A tryptophan on a helix, flanked by an arginine and a histidine, is the most distinctive residue of this site. The target is an HxlR-type helix-turn-helix domain protein from Bacillaceae, and the binder is a 67-residue minibinder with two helices.

Target sequence: MTGKTTGIDVTLDIVCGKWKGLILWQLLHIDSIRFNELRRSIEGNISSRILTRELKMLIDDGLIERIDYGTVPPKVEYRITPYGKTTSTFLESMNRWGLIHNQISLSDKDITGEIQHKKDNSC

Starting binder: MSELERILADFERELDEHEREANEMIRTGAAKDPEARRAFFRRMRASLEEFLSRLREHRRRERAAQQ

Predicted starting complex, target first:
């Protein structure tokens, strides 16, 4: 579990991963959120098993944190860290690429459809 | 300016051009022309692929420099 070189390794994991960028994108725009609410906010029907795995990876990388409120009944939320917020610059660029693509792809349709910053990106 | 920042800045300049191209295609009706659409999507994909390629090459150089 040696930490990765930050910067380029982290960027490539986010950009080329199917879910990490989408998760970070949601958490950039929400203060904190519970697991099932986060799962529902991500387009593409992410399973609970996959979301659990992706969240663990993002926590291990220091990009997000898990907040256990210590209450009864239990309350746990997820939040982007200050380090994780530094990904906003390139996530905004990736989102912009997707919006430009959709200007042409969805030109005769309502653009309230599936607009994701990575839906046409592949690695 | 770091290499990563330079790679991002170059990508943003390409996005500026793509946005202008998309707006023009919509204004002129070219957005409905299949040939124009395919050419536009090819340019969009090429820009993304170049961005990713530069990120990967940057990683290769950093790893080589650490040996």
């Amino acid at each position: 579990m040696t930490g990765k070189t930050t910067g380029i390794d982290v960027t490539l994991d986010i950009v080329c991963g199917k879910w990490k960028g989408l998760i970070l994108w949601q958490l950039l725009h929400i203060d904190s959120i519970r697991f099932n609410e986060l799962r529902r906010s991500i387009e593409g029907n992410i399973s609970s098993r996959i979301l659990t795995r992706e969240l663990k990876m993002l926590i291990d990388d220091g990009l997000i944190e898990r907040i256990d409120y210590g209450t009864v009944p239990p309350k746990v939320e997820y939040r982007i860290t200050p380090y994780g917020k530094t990904t906003s610059t390139f996530l905004e660029s990736m989102n912009r690429w997707g919006l430009i693509h959709n200007q042409i792809s969805l030109s005769d349709k309502d653009i309230t459809g599936e607009i994701q910053h990575k839906k046409d990106n592949s690695c | 300016m770091s290499e990563l920042e330079r790679i991002l800045a170059d990508f943003e300049r390409e996005l500026d051009e793509h946005e202008r191209e998309a707006n023009e295609m919509i204004r002129t009706g070219a957005a409905k022309d299949p040939e124009a659409r395919r050419a536009f999507f090819r340019r969009m994909r090429a820009s993304l692929e170049e961005f990713l390629s530069r990120l990967r090459e940057h990683r290769r150089r950093e790893r080589a420099a650490q040996q």

That tryptophan is target W97, and the starting binder, our first lead, meets it with both helices. All structures and outcomes here come from computation, not experiment.

## F41Y/R59K

On helix 2, binder F41 touches target H101, I104 and S105, while binder R59 lies against target I8 and L12 and pairs with D9. Can tyrosine and lysine replace them?

Predicted affinity is lower. Binder K59 keeps the salt bridge and Y41 hydrogen-bonds to the target's S105 backbone, but binder R37 loses its bond to the I104 backbone, perhaps a poor trade.

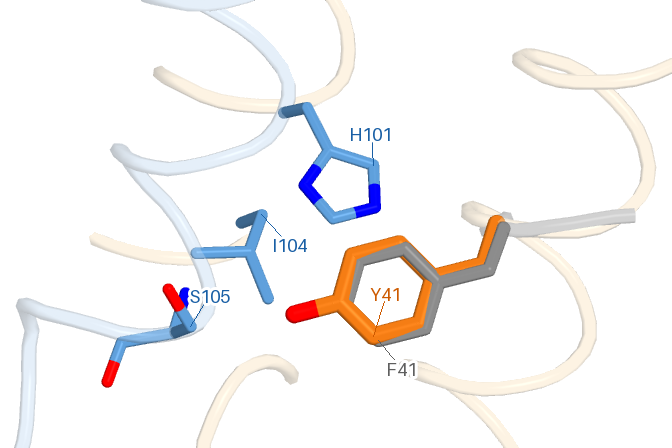
F41Y beside target H101, I104 and S105, with the old side chain gray, the new one orange and target residues blue. Throughout, dashed lines are the polar contacts of just the one model drawn; the description keeps to bonds found in a majority of the models.

## E12W/F40L/L55V

Binder E12, on helix 1, bonds to target S93 and R96. Binder F40 touches target I104, and binder L55 covers target I8, T11 and L12. What follows from resizing all three?

This mutant is expected to be a weaker binder. W12 rests on target E92, S93 and R96 without the polar bonds, L40 retains I104, and V55 reaches only L12. Lost bonds or thinner packing could explain it.

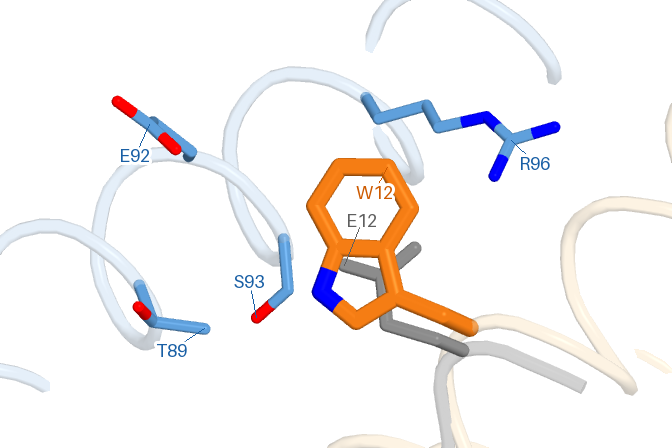
E12W with target T89, E92, S93 and R96.

## H18V/M44V

Binder H18 grazes target I100, while binder M44 nestles against target W97, I100 and H101. Will two valines serve?

They are predicted to be very harmful, and no reliable pose emerges. Branched valine favors helices less and may fit poorly beside W97, though either mutation could be responsible.

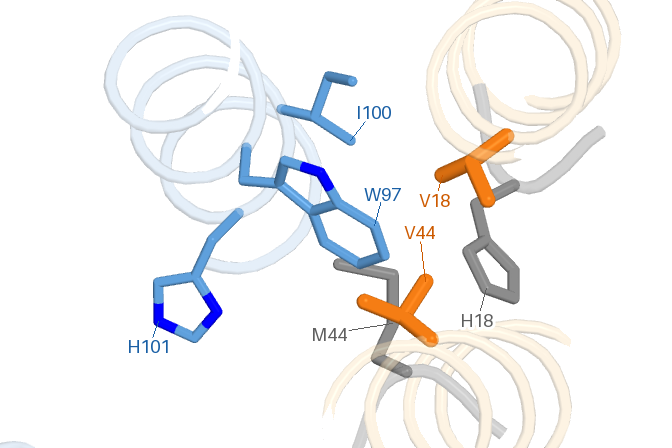
M44V and H18V with target W97, I100 and H101.

## L15Y/I26L/F41N

Binder L15 sits among target S93, R96, W97 and I100, and binder I26 and F41 both touch target I104. How does the site take tyrosine, leucine and asparagine?

Predicted affinity is far lower, with no dependable placement. Tyrosine may crowd the center, and asparagine gives up nonpolar surface.

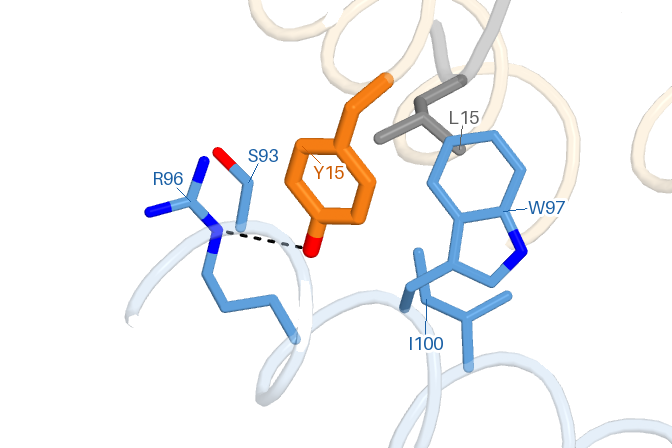
L15Y with target S93, R96, W97 and I100.

## L4I/R37L/R45Q

Binder R37 bonds to the target's I104 backbone, while binder L4 brushes target I8 and T11, and binder R45 brushes W97. What do these mutations at the margins do?

They are predicted to weaken binding. Binder I4 meets target I8, L37 meets I104, and Q45 stays peripheral. The added packing may not repay the lost hydrogen bond.

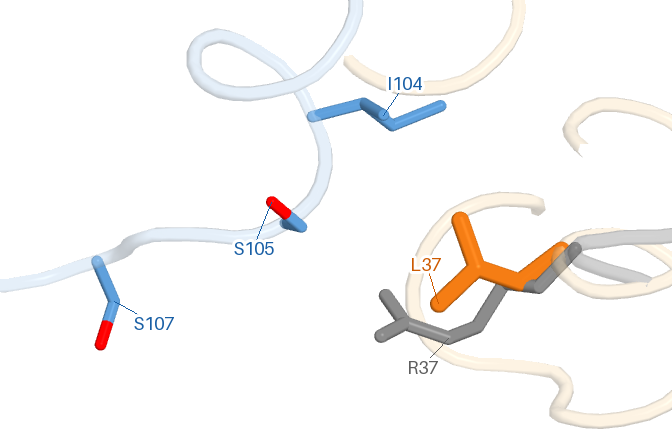
R37L with target I104, S105 and S107.

## F51I/L52G

Binder F51 touches target M94, and binder L52 touches target V15. Is there room for trimming here?

The pair is predicted to be harmful. I51 makes no lasting contact, and G52 only skims target L12. Both shed hydrophobic surface, and glycine may also loosen helix 2.

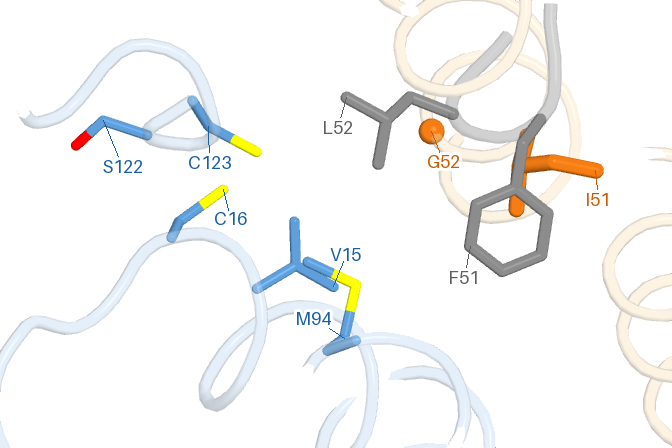
L52G and F51I with target V15, C16 and M94.

## E12N/D16Q/L48T

Binder E12 and D16 form salt bridges to target R96, and binder L48 contacts target M94, W97 and N121. What if all three become neutral and polar?

We get what is expected to be a much weaker binder, without a trustworthy pose. Removing two charges together, or putting threonine in a hydrophobic spot, might account for it.

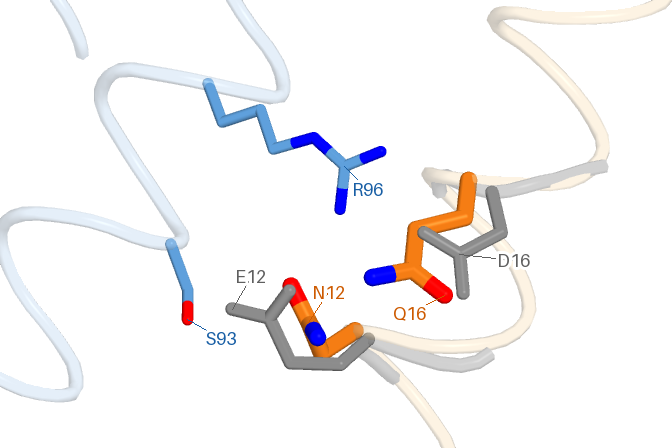
E12N and D16Q, overlaid on the earlier pose, with target S93 and R96.

## H18Q/F40L/F41L

Binder H18 lightly meets target I100, and binder F40 and F41 lean on target I104. What happens without these three rings?

Predicted affinity is lower. Both leucines still reach I104, and Q18 remains marginal. Farther away, binder E12 loses target R96, and binder L15 loses R96 and I100, suggesting that helix 1 sits less snugly.

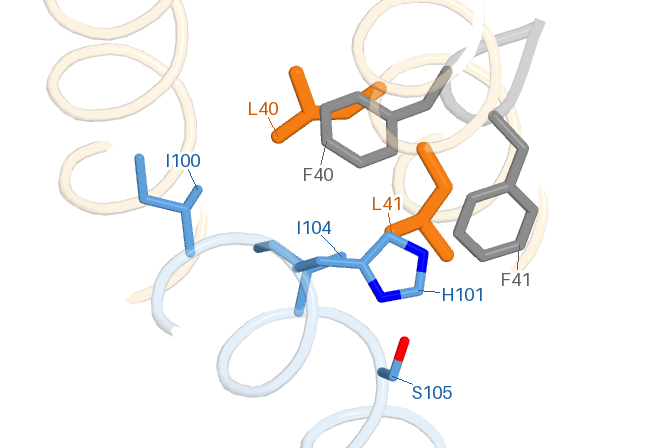
F41L and F40L with target I100, H101, I104 and S105.

## E12N/L52K

Binder E12 bonds to target S93 and R96, and binder L52 rests on target V15. How do asparagine and lysine compare?

They are predicted to strengthen binding, and this mutant becomes the current lead. N12 keeps the S93 hydrogen bond, while K52 spans target V15 and C16, probably using its hydrocarbon stem. Binder L4, L8 and F51 also gain contacts. The salt bridge from position 12 seems dispensable, though neither mutation earns the credit alone.

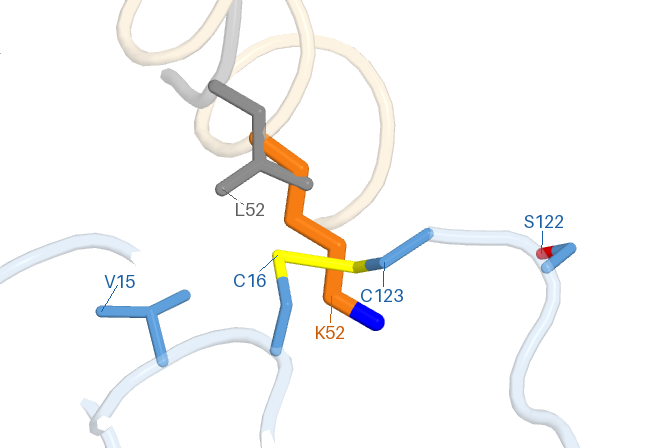
L52K with target V15, C16, S122 and C123.

## M44E/L55W

In the current lead, M44 adjoins target W97, I100 and H101, and L55 covers target I8, T11, L12 and V15. Can these sites take a charge and a large ring?

The combination is predicted to be very harmful, leaving the pose unresolved. Burying glutamate is costly, and tryptophan may overfill its patch.

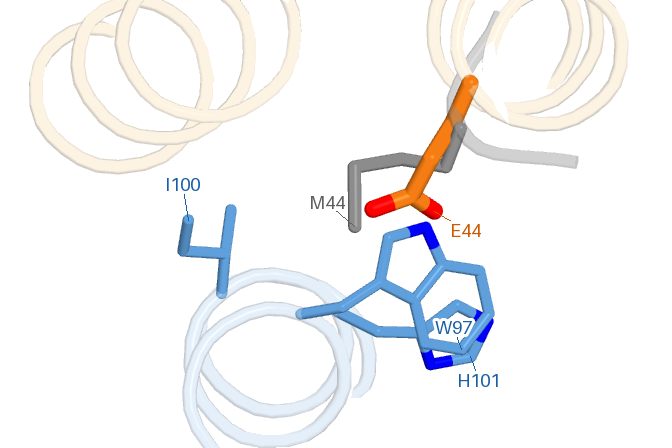
M44E, overlaid on the earlier pose, with target W97, I100 and H101.

## L15M/F40L/R59M

Binder L15 occupies the center by target W97, F40 touches target I104, and R59 now contacts just target I8 and L12. Do these nonpolar replacements suit them?

Predicted affinity is much lower, and no convincing complex forms. Flexible methionine may anchor the center less well than leucine, but there are no contacts to confirm it.

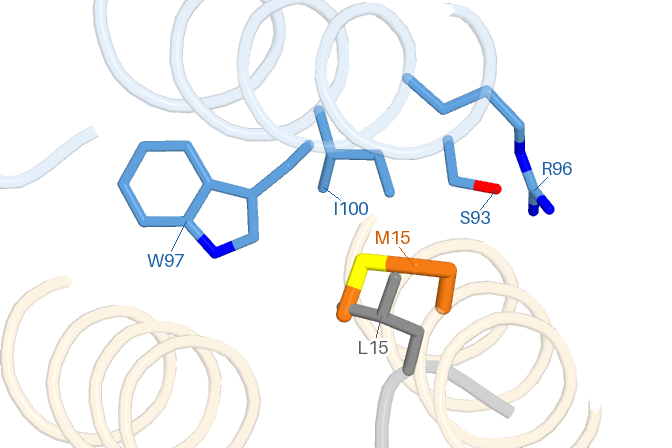
L15M with target S93, R96, W97 and I100.

## E19D/A31G

Binder E19 pairs with target R96 and lies against I100, while A31, in the binder's loop, grazes target I104. What does one carbon fewer at each do?

It is predicted to weaken binding sharply, with no secure pose. Aspartate keeps the charge but may lack the reach, and glycine could slacken the loop.

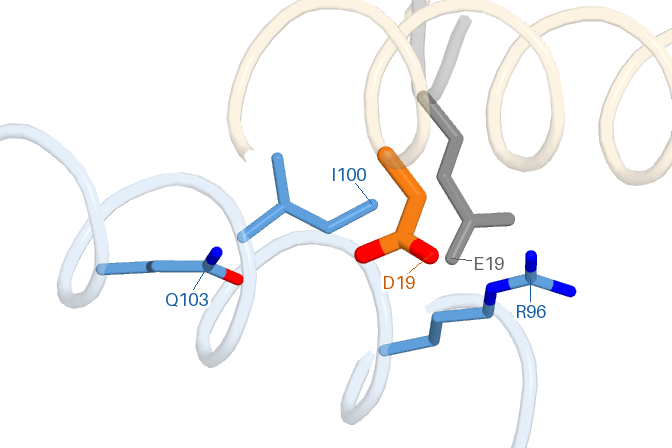
E19D with target R96, I100 and Q103.

## D16Q/A31W

Binder D16 pairs with target R96, and binder A31 sits just off target I104. What about an amide and a bulky ring?

This is expected to be a far weaker binder, and its placement is uncertain. Both mutants carrying D16Q lose their pose, hinting that the charge matters, although tryptophan could also crowd the loop.

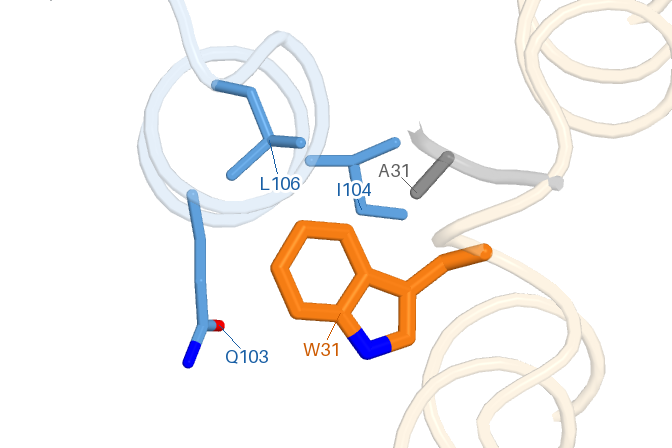
A31W with target Q103, I104 and L106.

## R37K/F41L/M44S

Along helix 2, binder R37 bonds to the target's I104 backbone, F41 touches target H101, I104 and S105, and M44 meets target W97, I100 and H101. How do three smaller side chains fare?

Predicted affinity is higher, so the current lead takes all three. K37 lies against target I104 and S105, and L41 preserves the phenylalanine's contacts. S44 keeps the backbone bond to W97 and adds hydrogen bonds to W97 and H101. A small hydroxyl may fit these ring nitrogens where valine and glutamate do not. Since F41L also appears in a losing mutant, context probably matters.

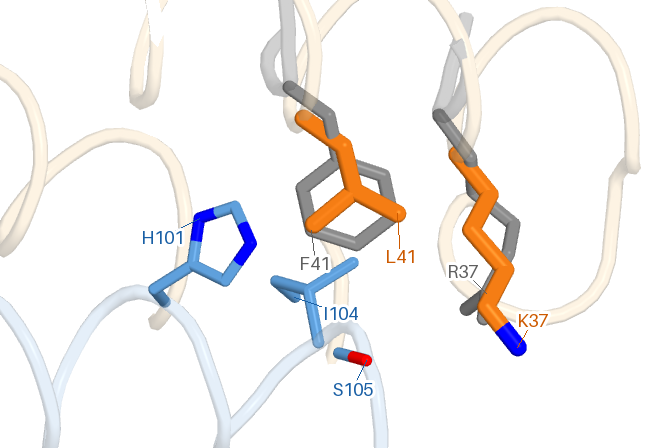
R37K and F41L with target H101, I104 and S105.

## K37L/L41I/R59H

Binder K37 and L41 both touch target I104 and S105, while binder R59 rests on target I8 and L12. What comes of changing both ends of the helix?

The mutations are predicted to be very harmful. The binder shifts, with L37 keeping only target I104, I41 only H101, and H59 just skimming Y83. Losing grip at both ends may let the helix slide.

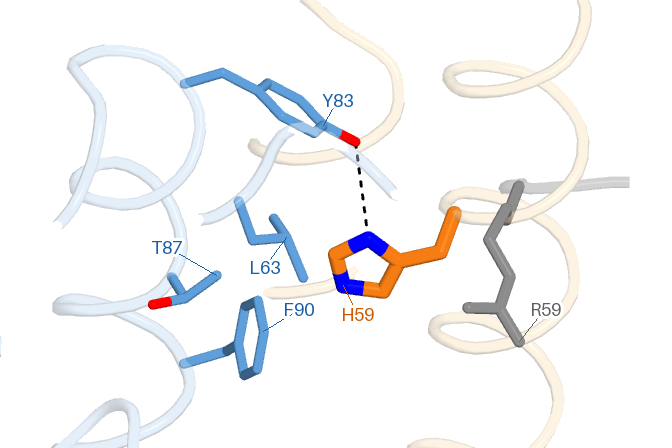
R59H, with the old binder overlaid on the new pose, near target Y83, T87 and F90.

## F11Y/E19K/K52R

Binder F11 touches target S93 and W97, E19 pairs with target R96, and K52 covers target V15 and C16. Will the site accept an extra hydroxyl, a reversed charge and an arginine?

Predicted affinity is far lower, with no credible pose. Repulsion between binder K19 and target R96 is a plausible cause, though it is not isolated.

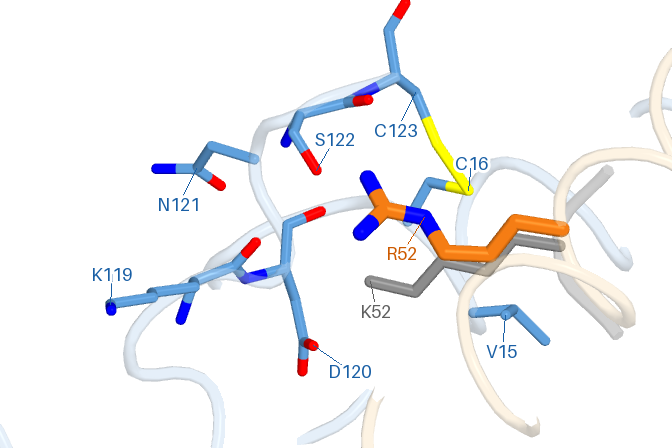
K52R, overlaid on the earlier pose, with target V15, C16 and D120.

## L15Y/R59Y

Binder L15 contacts target S93, R96, W97 and I100, and binder R59 contacts target I8 and L12. What do two tyrosines offer?

They are predicted to weaken binding greatly. Y59 adds target T11, and binder E14 and H18 gain W97, but Y15 loses S93, and binder D16 and E19 both lose R96. The ring at 15 may pry those salt bridges apart.

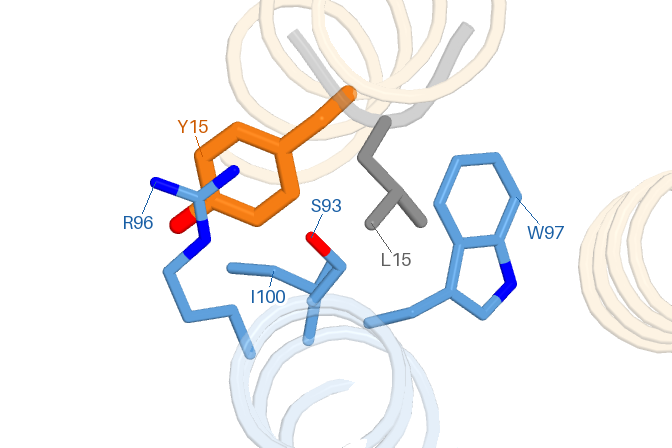
L15Y with target S93, R96, W97 and I100.

## What does this target want?

The best design carries E12N/R37K/F41L/M44S/L52K. It is expected to be a much stronger binder than the start, and its interface is modelled with confidence.

Final binder: MSELERILADFNRELDEHEREANEMIRTGAAKDPEAKRAFLRRSRASLEEFKSRLREHRRRERAAQQ

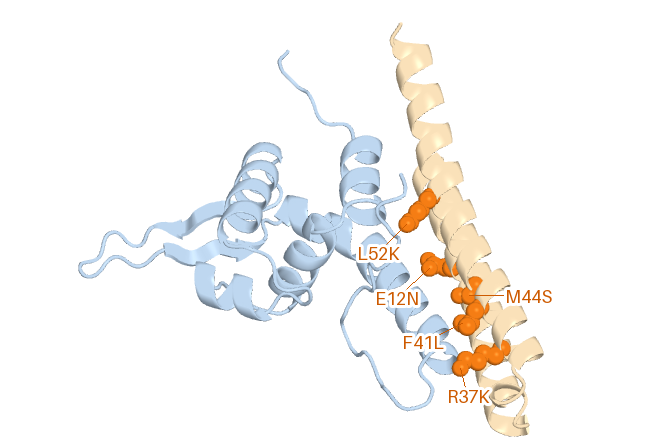
The final complex, with the target pale blue, the binder pale orange and side chains that differ from the start as orange spheres.

Because the mutations come in groups, each preference is an inference. At the center, the predictions favor binder F11, L15 and L48 around target W97, with a small hydroxyl at 44 bonding to W97 and H101. Target R96 appears to want the acidic binder D16 and E19, while neutral N12 suffices for target S93.

At one end, the predictions favor binder I26, K37, F40 and L41 enclosing target I104. At the other, they favor the hydrophobic binder F51 and L55 and the long stems of K52 and R59 across target I8, L12, V15 and C16.

They disfavor mutants that replace binder L15, remove or shorten the acids at 16 and 19, put valine or glutamate at 44, resize L55, or trim 51 and 52 together.